The target is a 4Fe-4S ferredoxin-type domain-containing protein from Chloroflexota.

Target sequence: MSPLSARTDVPRIDDDRCRCCRRCLAAQTCRYHAFIRFDREEPPVIDAARCGGCRICIPACPFDAVLPPNGRDLPPW

Starting nanobody, numbered sequentially along the chain: QVQLVESGGGLVQAGGSLRLSCAASGRTFPLITMGWFRQAPGKERDIVAAINLRVDLPYYADSVKGRFTISRDNAKNTVYLQMNSLKPEDTAVYYCNARSYDYPNYDYYKSWGQGTQVTVSS

Predicted starting complex, target first:
Amino acid sequence: MSPLSARTDVPRIDDDRCRCCRRCLAAQTCRYHAFIRFDREEPPVIDAARCGGCRICIPACPFDAVLPPNGRDLPPW
Amino acid sequence: QVQLVESGGGLVQAGGSLRLSCAASGRTFPLITMGWFRQAPGKERDIVAAINLRVDLPYYADSVKGRFTISRDNAKNTVYLQMNSLKPEDTAVYYCNARSYDYPNYDYYKSWGQGTQVTVSS
Repeated sequence: MSPLSARTDVPRIDDDRCRCCRRCLAAQTCRYHAFIRFDREEPPVIDAARCGGCRICIPACPFDAVLPPNGRDLPPW
Repeated sequence: QVQLVESGGGLVQAGGSLRLSCAASGRTFPLITMGWFRQAPGKERDIVAAINLRVDLPYYADSVKGRFTISRDNAKNTVYLQMNSLKPEDTAVYYCNARSYDYPNYDYYKSWGQGTQVTVSS
């Protein structure tokens, strides 16, 4: 009984901003190896079962393609 | 918060080199990513290079790969852009950018420098 354990802290990938980099800066900072890429021409997805909720991947993407969880966007600067 | 000061811009002939520096001060939270963007007249600001400071992984725009190198000095919170084999199309204002994260409050910050002009004459 653990259907609730992972969904609230998972950052989201914005497909429109993602440049599908060969070496994803956000993925490379993830200590939980939660970034999963099925095709190098598609954006990664974040595996909620692996994600530890640290959110450090969000500022790691220079294209603002990793967004905060729960439907929020990054603040405008 | 974080203040960024760029230096090292100037006028150089095509084929020449320049080295830009970006010093970060007023550190409140760890910096996660630093990078360089540029904006030429009549164009949108675009990425040049970035470095993830946690894992020392760089990113380069295709137009500068092999010619530009981003690096950092951990002891000084300074990031450098070595620009070699400069072309007239590299002429732009170069802006330093830094991204940080306030872990206890889940606040994300993005800071920009004032910019430094790089002009490459033909």

All structures and binding outcomes described here are computed predictions, not measurements.

## Design 1: Tyr59→Gly and Arg99→Gln

The binder's Tyr59, in CDR2, rests against target Cys21, Leu25 and Phe63. Its Arg99, in CDR3, contacts target Pro59 and Pro62, hydrogen-bonds to the Pro62 backbone and forms a salt bridge with Asp64. Carrying both substitutions, the binder is predicted to fall far short of the starting design. It cannot be placed reliably on the target. Removing an aromatic surface and a charge pair together is probably too costly, though their shares cannot be separated.

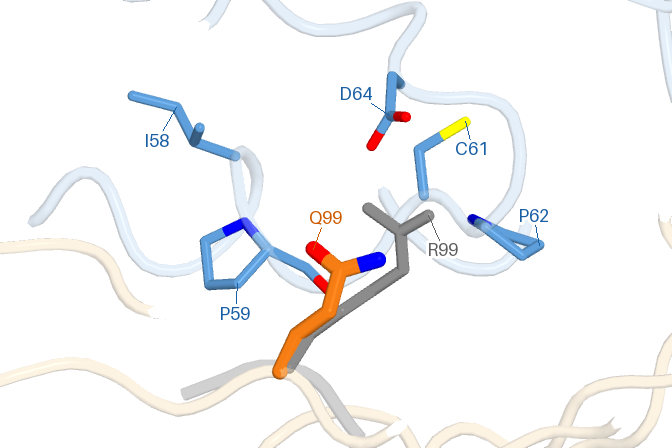
Arg99→Gln beside target Pro59, Pro62 and Asp64, with the old side chain gray, the new one orange and target residues blue. The close-ups each come from a single predicted structure, whose polar contacts are dashed; the text goes by what most predictions agree on, which may be fewer bonds.

## Design 2: Ile32→Met and Tyr108→Asn

Ile32, in the binder's CDR1, touches target Ile56, Pro59 and Ala60, while CDR3's Tyr108 covers target Ile58, Pro59, Pro68 and Leu74. In this variant, predicted recognition is essentially intact, and the starting design is retained. Met32 keeps Ile56 and Pro59, but Asn108 makes no lasting contact. Binder Tyr101 gains target Ile56 and Tyr103 replaces Tyr106 against target Arg55, which may compensate for the lost ring.

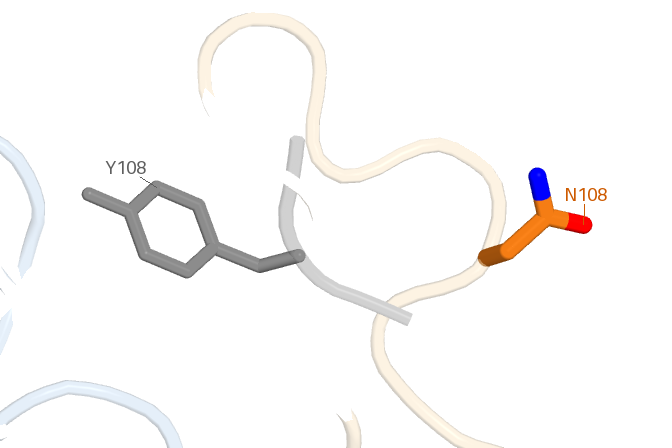
Tyr108→Asn, with the old binder laid onto the new pose and no target residue close enough to draw.

## Design 3: Tyr101→Arg and Tyr109→Leu

In CDR3, binder Tyr101 hydrogen-bonds to the backbone of target Cys54 and leans on Arg55, while Tyr109 only grazes target Trp77. Compared with the best design so far, computed binding is equivalent, and neither substitution is kept. Arg101 preserves the hydrogen bond but leaves Arg55, and Leu109 settles against Trp77, so loss and gain may cancel.

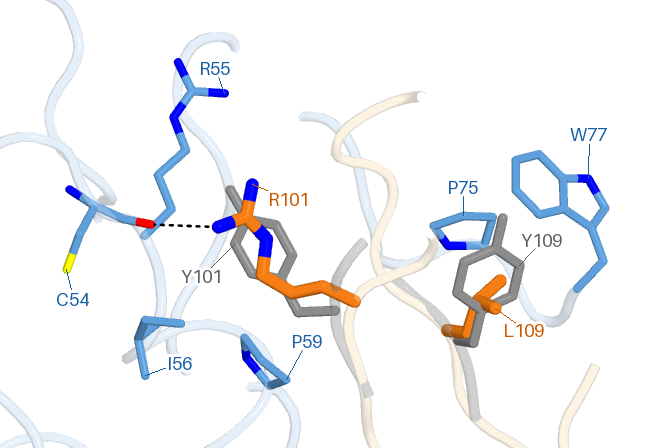
Tyr101→Arg and Tyr109→Leu with target Cys54, Arg55 and Trp77.

## Design 4: Asn52→Val

The binder's Asn52, in CDR2, touches the target's helical Leu25 and hydrogen-bonds to its backbone. With valine here, the binder is predicted to roughly match the best design so far, which stays in place. Val52 contacts target Leu25 and Thr29 without the hydrogen bond, and binder Arg54 leaves target Ile56. Nonpolar contact apparently makes up for the polar bond.

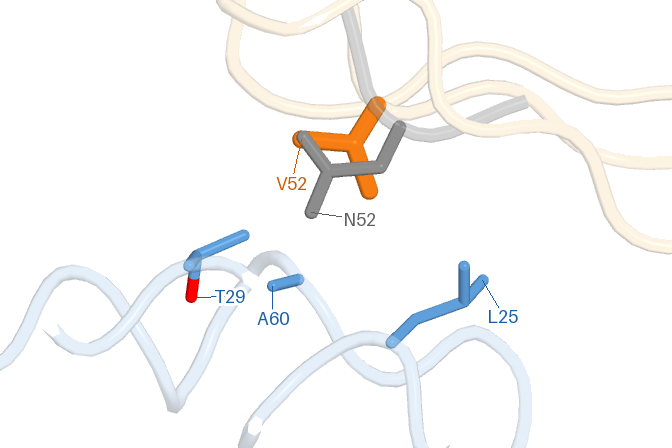
Asn52→Val near target Leu25, Thr29 and Ala60.

## Design 5: Ser100→Gln and Pro104→Tyr

Both binder positions lie in CDR3, where Ser100 brushes target Pro59 and Pro104 has no persistent contact. Modelled recognition is better in this variant, and both substitutions are carried forward. Neither new side chain adds a contact. Instead, binder Tyr103 reaches target Ile56, and Thr33 gains contact with target Ala60 while losing its hydrogen bond to the Pro59 backbone. The benefit may be indirect, through the shape of the loop.

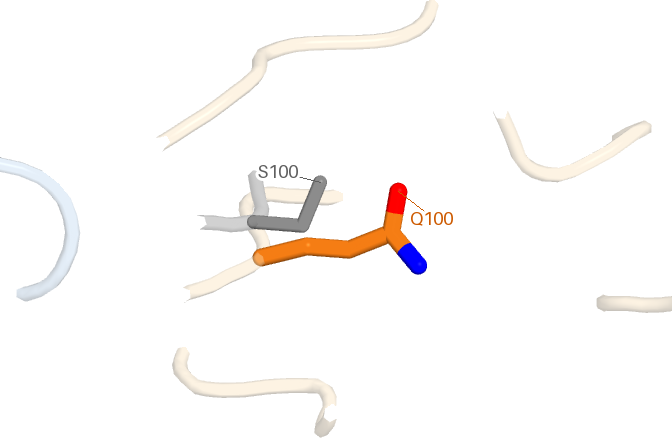
Ser100→Gln, with no target residue near enough to be shown.

## Design 6: Ile51→Phe and Tyr101→Trp

Binder Ile51, in CDR2, skims target Leu25. Tyr101 now lies against target Cys54, Arg55, Ile56 and Pro59, still bonded to the Cys54 backbone. Set against the best design so far, predicted binding is worse, and the pair is dropped. Trp101 covers the same residues but loses the hydrogen bond, while Phe51 stays off the target. Binder Leu57 and Tyr103 also lose target Arg23 and Ile56, respectively. The missing bond, which Arg101 preserved, is a plausible cause, although Phe51 may contribute.

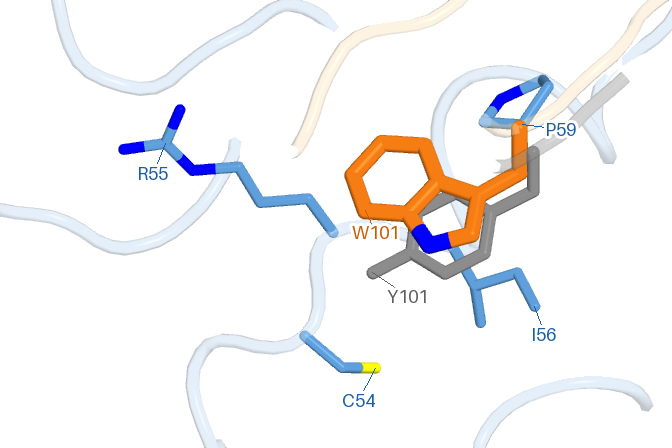
Tyr101→Trp against target Cys54, Arg55, Ile56 and Pro59.

## Design 7: Asn52→Leu

Binder Asn52 still meets target Leu25 through contact and a backbone hydrogen bond. The leucine-bearing binder is predicted to outperform the best design so far, and replaces it. Leu52 spans target Leu25, Gln28 and Thr29, while binder Arg54 moves from target Ile56 to hydrogen-bond with the Gln28 backbone. Being longer than valine, leucine probably covers enough of this helix to more than repay the bond that asparagine made.

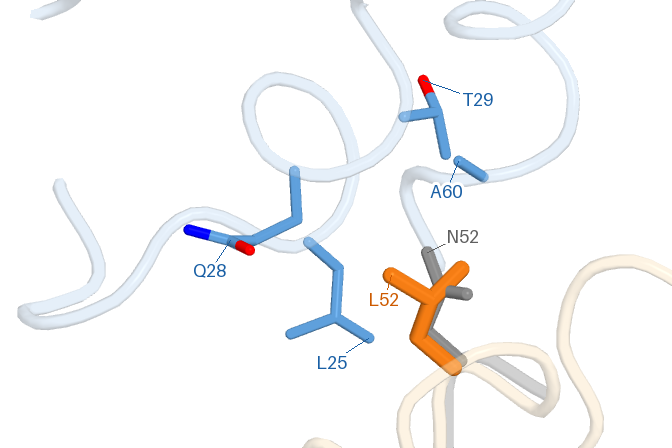
Asn52→Leu alongside target Leu25, Gln28 and Thr29.

## Design 8: Leu31→Ile and Arg54→Leu

The binder's Leu31, in CDR1, has no stable contact, and Arg54, in CDR2, makes the hydrogen bond to target Gln28. In this variant, computed recognition is better, and both substitutions are adopted. Ile31 remains off the target and Leu54 merely grazes Gln28. Elsewhere, binder Val55 gains target Gln28, Tyr106 gains target Gly53, and Tyr101 trades contact with target Arg55 for Cys54. Removing a positive charge near an arginine-rich target may help, but neither substitution is tested alone.

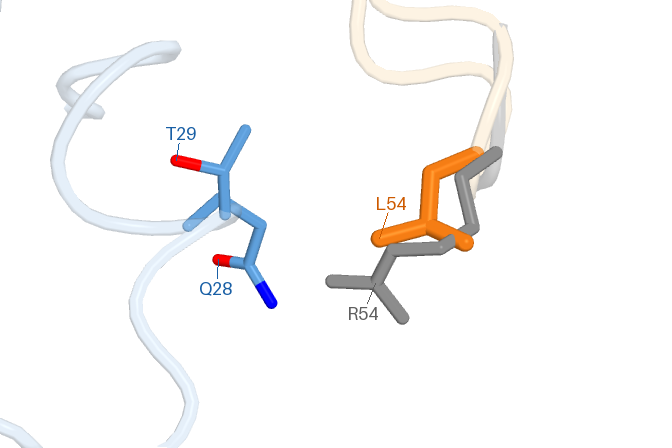
Arg54→Leu near target Gln28 and Thr29.

## Design 9: Tyr106→His

Binder Tyr106, in CDR3, rests on the target loop at Gly53 and Cys54. Measured against the best design so far in the model, binding is about equivalent, and tyrosine stays. His106 keeps Cys54 but not Gly53, which suggests that the Gly53 contact contributes little.

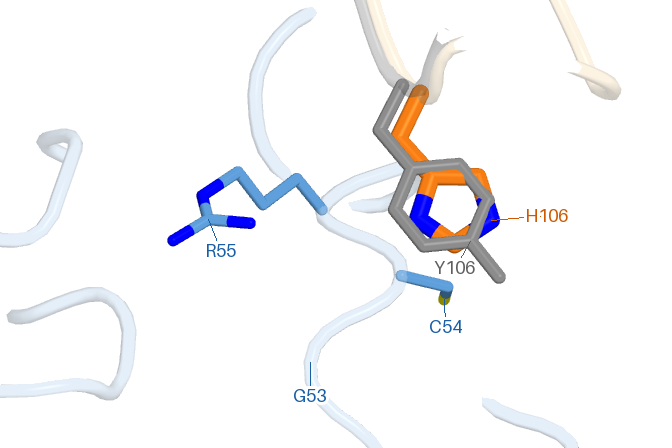
Tyr106→His beside target Gly53, Cys54 and Arg55.

## Design 10: Leu52→Asn and Val55→Thr

In the binder's CDR2, Leu52 covers target Leu25, Gln28 and Thr29, and Val55 touches Gln28. With both substitutions, the binder is expected to underperform the best design so far, so neither is kept. Thr55 retains Gln28, whereas Asn52 reaches only Leu25, without its earlier hydrogen bond. Reduced coverage of the helix is the likely cause, consistent with design 7.

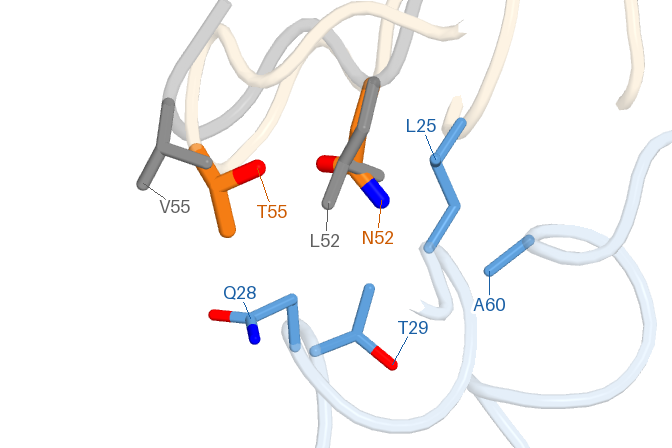
Leu52→Asn and Val55→Thr with target Leu25, Gln28 and Thr29.

## Design 11: Pro58→Thr

Binder Pro58, in CDR2, has only a glancing contact with target Leu25. Predicted recognition is intact in the threonine variant, and the best design so far stands. Thr58 is just as peripheral, and although binder Tyr108 gains target Arg55, no advantage follows. Proline's rigidity seems unnecessary here.

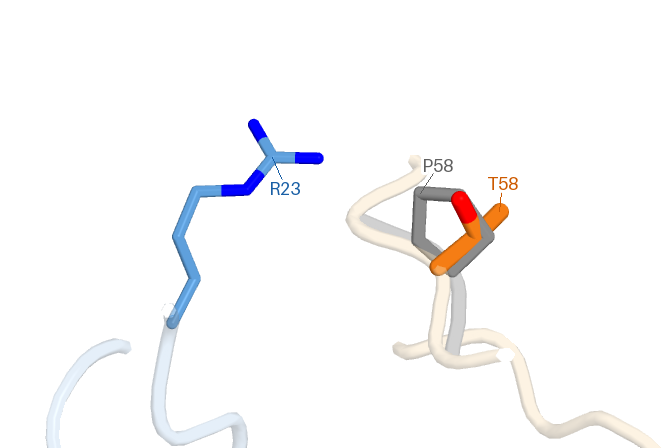
Pro58→Thr near target Arg23.

## Design 12: Leu52→Asn and Tyr106→Leu

Binder Leu52 lies along target Leu25, Gln28 and Thr29, and Tyr106 sits on target Gly53 and Cys54. Relative to the best design so far, modelled binding is worse, and the variant is set aside. Asn52 recovers its hydrogen bond to the Leu25 backbone but loses Gln28 and Thr29, while Leu106 only skims target Gly53, Cys54 and Arg55. Both losses could matter, and the restored bond evidently does not offset them.

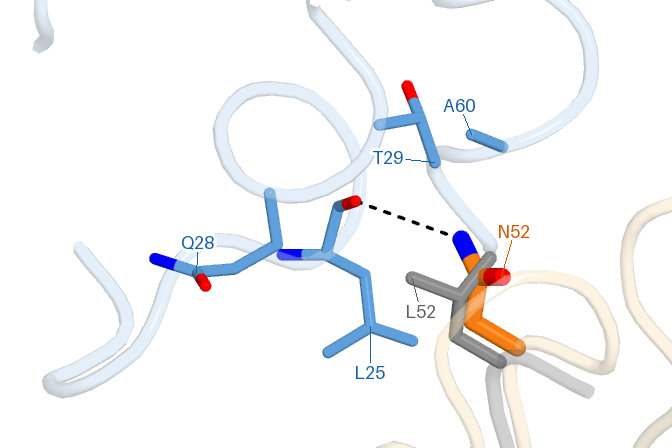
Leu52→Asn facing target Leu25, Gln28 and Thr29.

## Design 13: Tyr59→His and Arg99→Leu

Binder Tyr59 contacts target Cys21 and Phe63. Arg99 lies over target Pro59 and Pro62, bonds to the Cys61 and Pro62 backbones and pairs with Asp64. The doubly substituted binder is predicted to bind far less well than the best design so far, and is discarded. No dependable bound arrangement emerges. Leucine can supply neither arginine's charge nor its side-chain hydrogen bonds, and histidine is smaller and more polar than tyrosine. As in design 1, at least one of these positions appears essential.

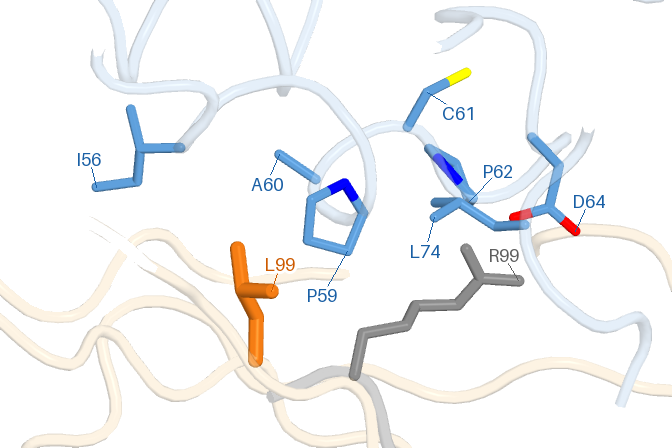
Arg99→Leu among target Pro59, Cys61, Pro62 and Asp64.

## Design 14: Leu52→Arg and Leu57→Met

These CDR2 leucines share target Leu25 and Gln28, with binder Leu52 also reaching Thr29 and Leu57 reaching Arg23. Predicted recognition is far poorer in this variant, and both leucines stay. Its position on the target is too uncertain to assign contacts. A long, charged arginine probably suits the nonpolar surface around Leu25 badly, but Met57 may share responsibility.

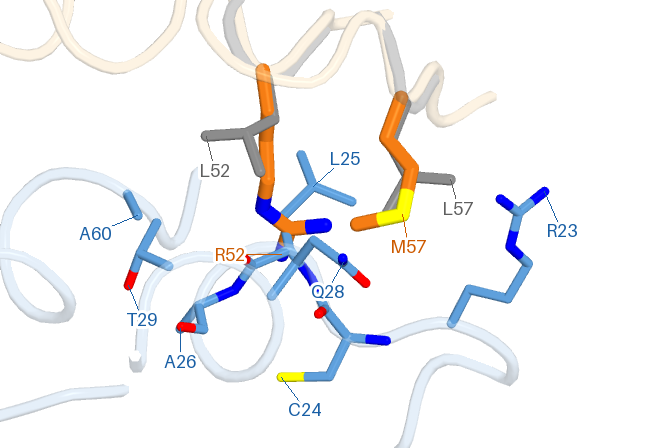
Leu52→Arg and Leu57→Met, laid onto the earlier design's pose, with target Arg23, Leu25, Gln28 and Thr29.

## Design 15: Leu57→Phe and Tyr106→Phe

Binder Leu57 touches target Arg23, Leu25 and Gln28, while Tyr106 touches target Gly53 and Cys54. Against the best design so far, computed binding is worse, and the substitutions are not kept. Phe57 holds the same partners, but binder Val55 loses Gln28. Phe106 shifts to target Arg55, as does binder Tyr101, which leaves Cys54 and Ile56. Extra bulk at 57 or the missing hydroxyl at 106 may unsettle the neighboring residues.

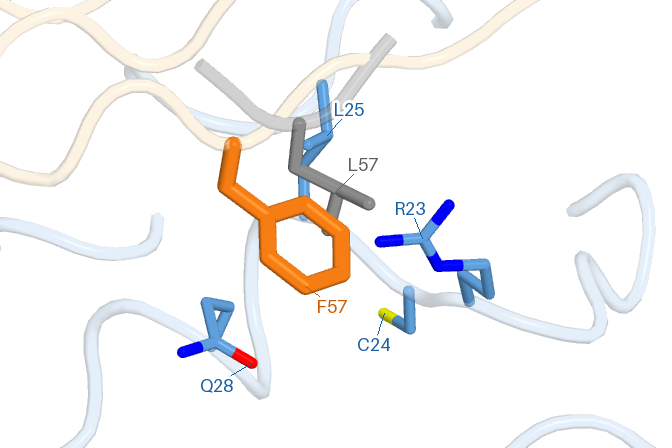
Leu57→Phe beside target Arg23, Leu25 and Gln28.

## Design 16: Gln100→Ser

Binder Gln100 makes only marginal contact with target Pro59. With serine restored, the binder is predicted to underperform the best design so far, so glutamine remains. Ser100 is equally marginal, yet binder Tyr101 loses target Cys54 and Tyr106 loses Gly53 and Cys54, despite new contacts from binder Tyr108 to target Arg55 and from Tyr109 and Lys110 to target Trp77. This single substitution shows that Gln100 matters in the model, probably by positioning CDR3.

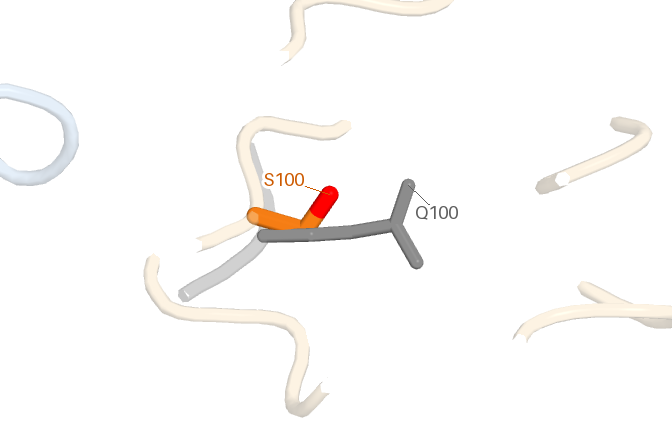
Gln100→Ser, with no target residue close enough to appear.

## Design 17: Leu57→Lys and Tyr108→Phe

Binder Leu57 bridges target Arg23, Leu25 and Gln28, and Tyr108 rests on target Ile58 and Pro59. In this variant, modelled recognition is far poorer, and neither substitution is adopted. Lys57 retains only Gln28, whereas Phe108 keeps its partners and adds target Arg55 and Pro68. Binder Val55 and Tyr106 also lose their contacts. Lysine is the likelier cause, since it abandons Leu25 and brings positive charge near Arg23, and position 108 tolerated a larger change in design 2.

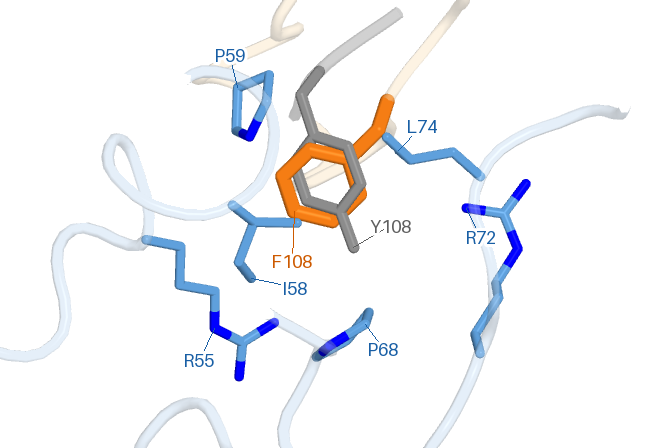
Tyr108→Phe with target Arg55, Ile58, Pro59 and Pro68.

## What the predictions favor

The best design overall is design 8, which carries Leu31→Ile, Asn52→Leu, Arg54→Leu, Ser100→Gln and Pro104→Tyr. It is predicted to bind far better than the starting nanobody, with a confidently modelled interface.

Final sequence: QVQLVESGGGLVQAGGSLRLSCAASGRTFPIITMGWFRQAPGKERDIVAAILLLVDLPYYADSVKGRFTISRDNAKNTVYLQMNSLKPEDTAVYYCNARQYDYYNYDYYKSWGQGTQVTVSS

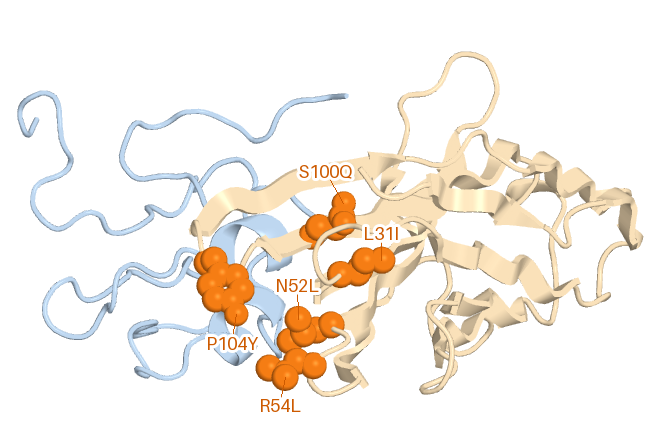
The final complex, with the target pale blue, the binder pale orange and side chains that differ from the start as orange spheres.

Around the target's Leu25 helix, the predictions favor medium-sized aliphatic side chains: leucine at binder position 52, supported by Val55 and Leu57. They also favor retaining binder Tyr59 against target Cys21 and Phe63, and Arg99 against Pro62 and Asp64, although these were only changed together. In CDR3, binder position 101 appears to need a hydrogen bond to the target's Cys54 backbone, and glutamine is preferred to serine at 100 despite its minimal contact.

Binder Ile32 and Thr33 meet the target helix around Ala60, and the framework supplies Ile47 against target Pro62 and Phe63 and a salt bridge from Asp46 to target Arg19. Binder Lys110 adds a further salt bridge to target Asp64. Of these, only Ile32 was varied. Binder positions 32, 58, 108 and 109 tolerate at least some change, and 106 accepts histidine.

The predictions disfavor returning to asparagine at binder position 52 or replacing Tyr59 and Arg99 together. On the evidence of paired substitutions, they also argue against tryptophan at 101, extra bulk at 57 and, especially, positive charge at 52 or 57.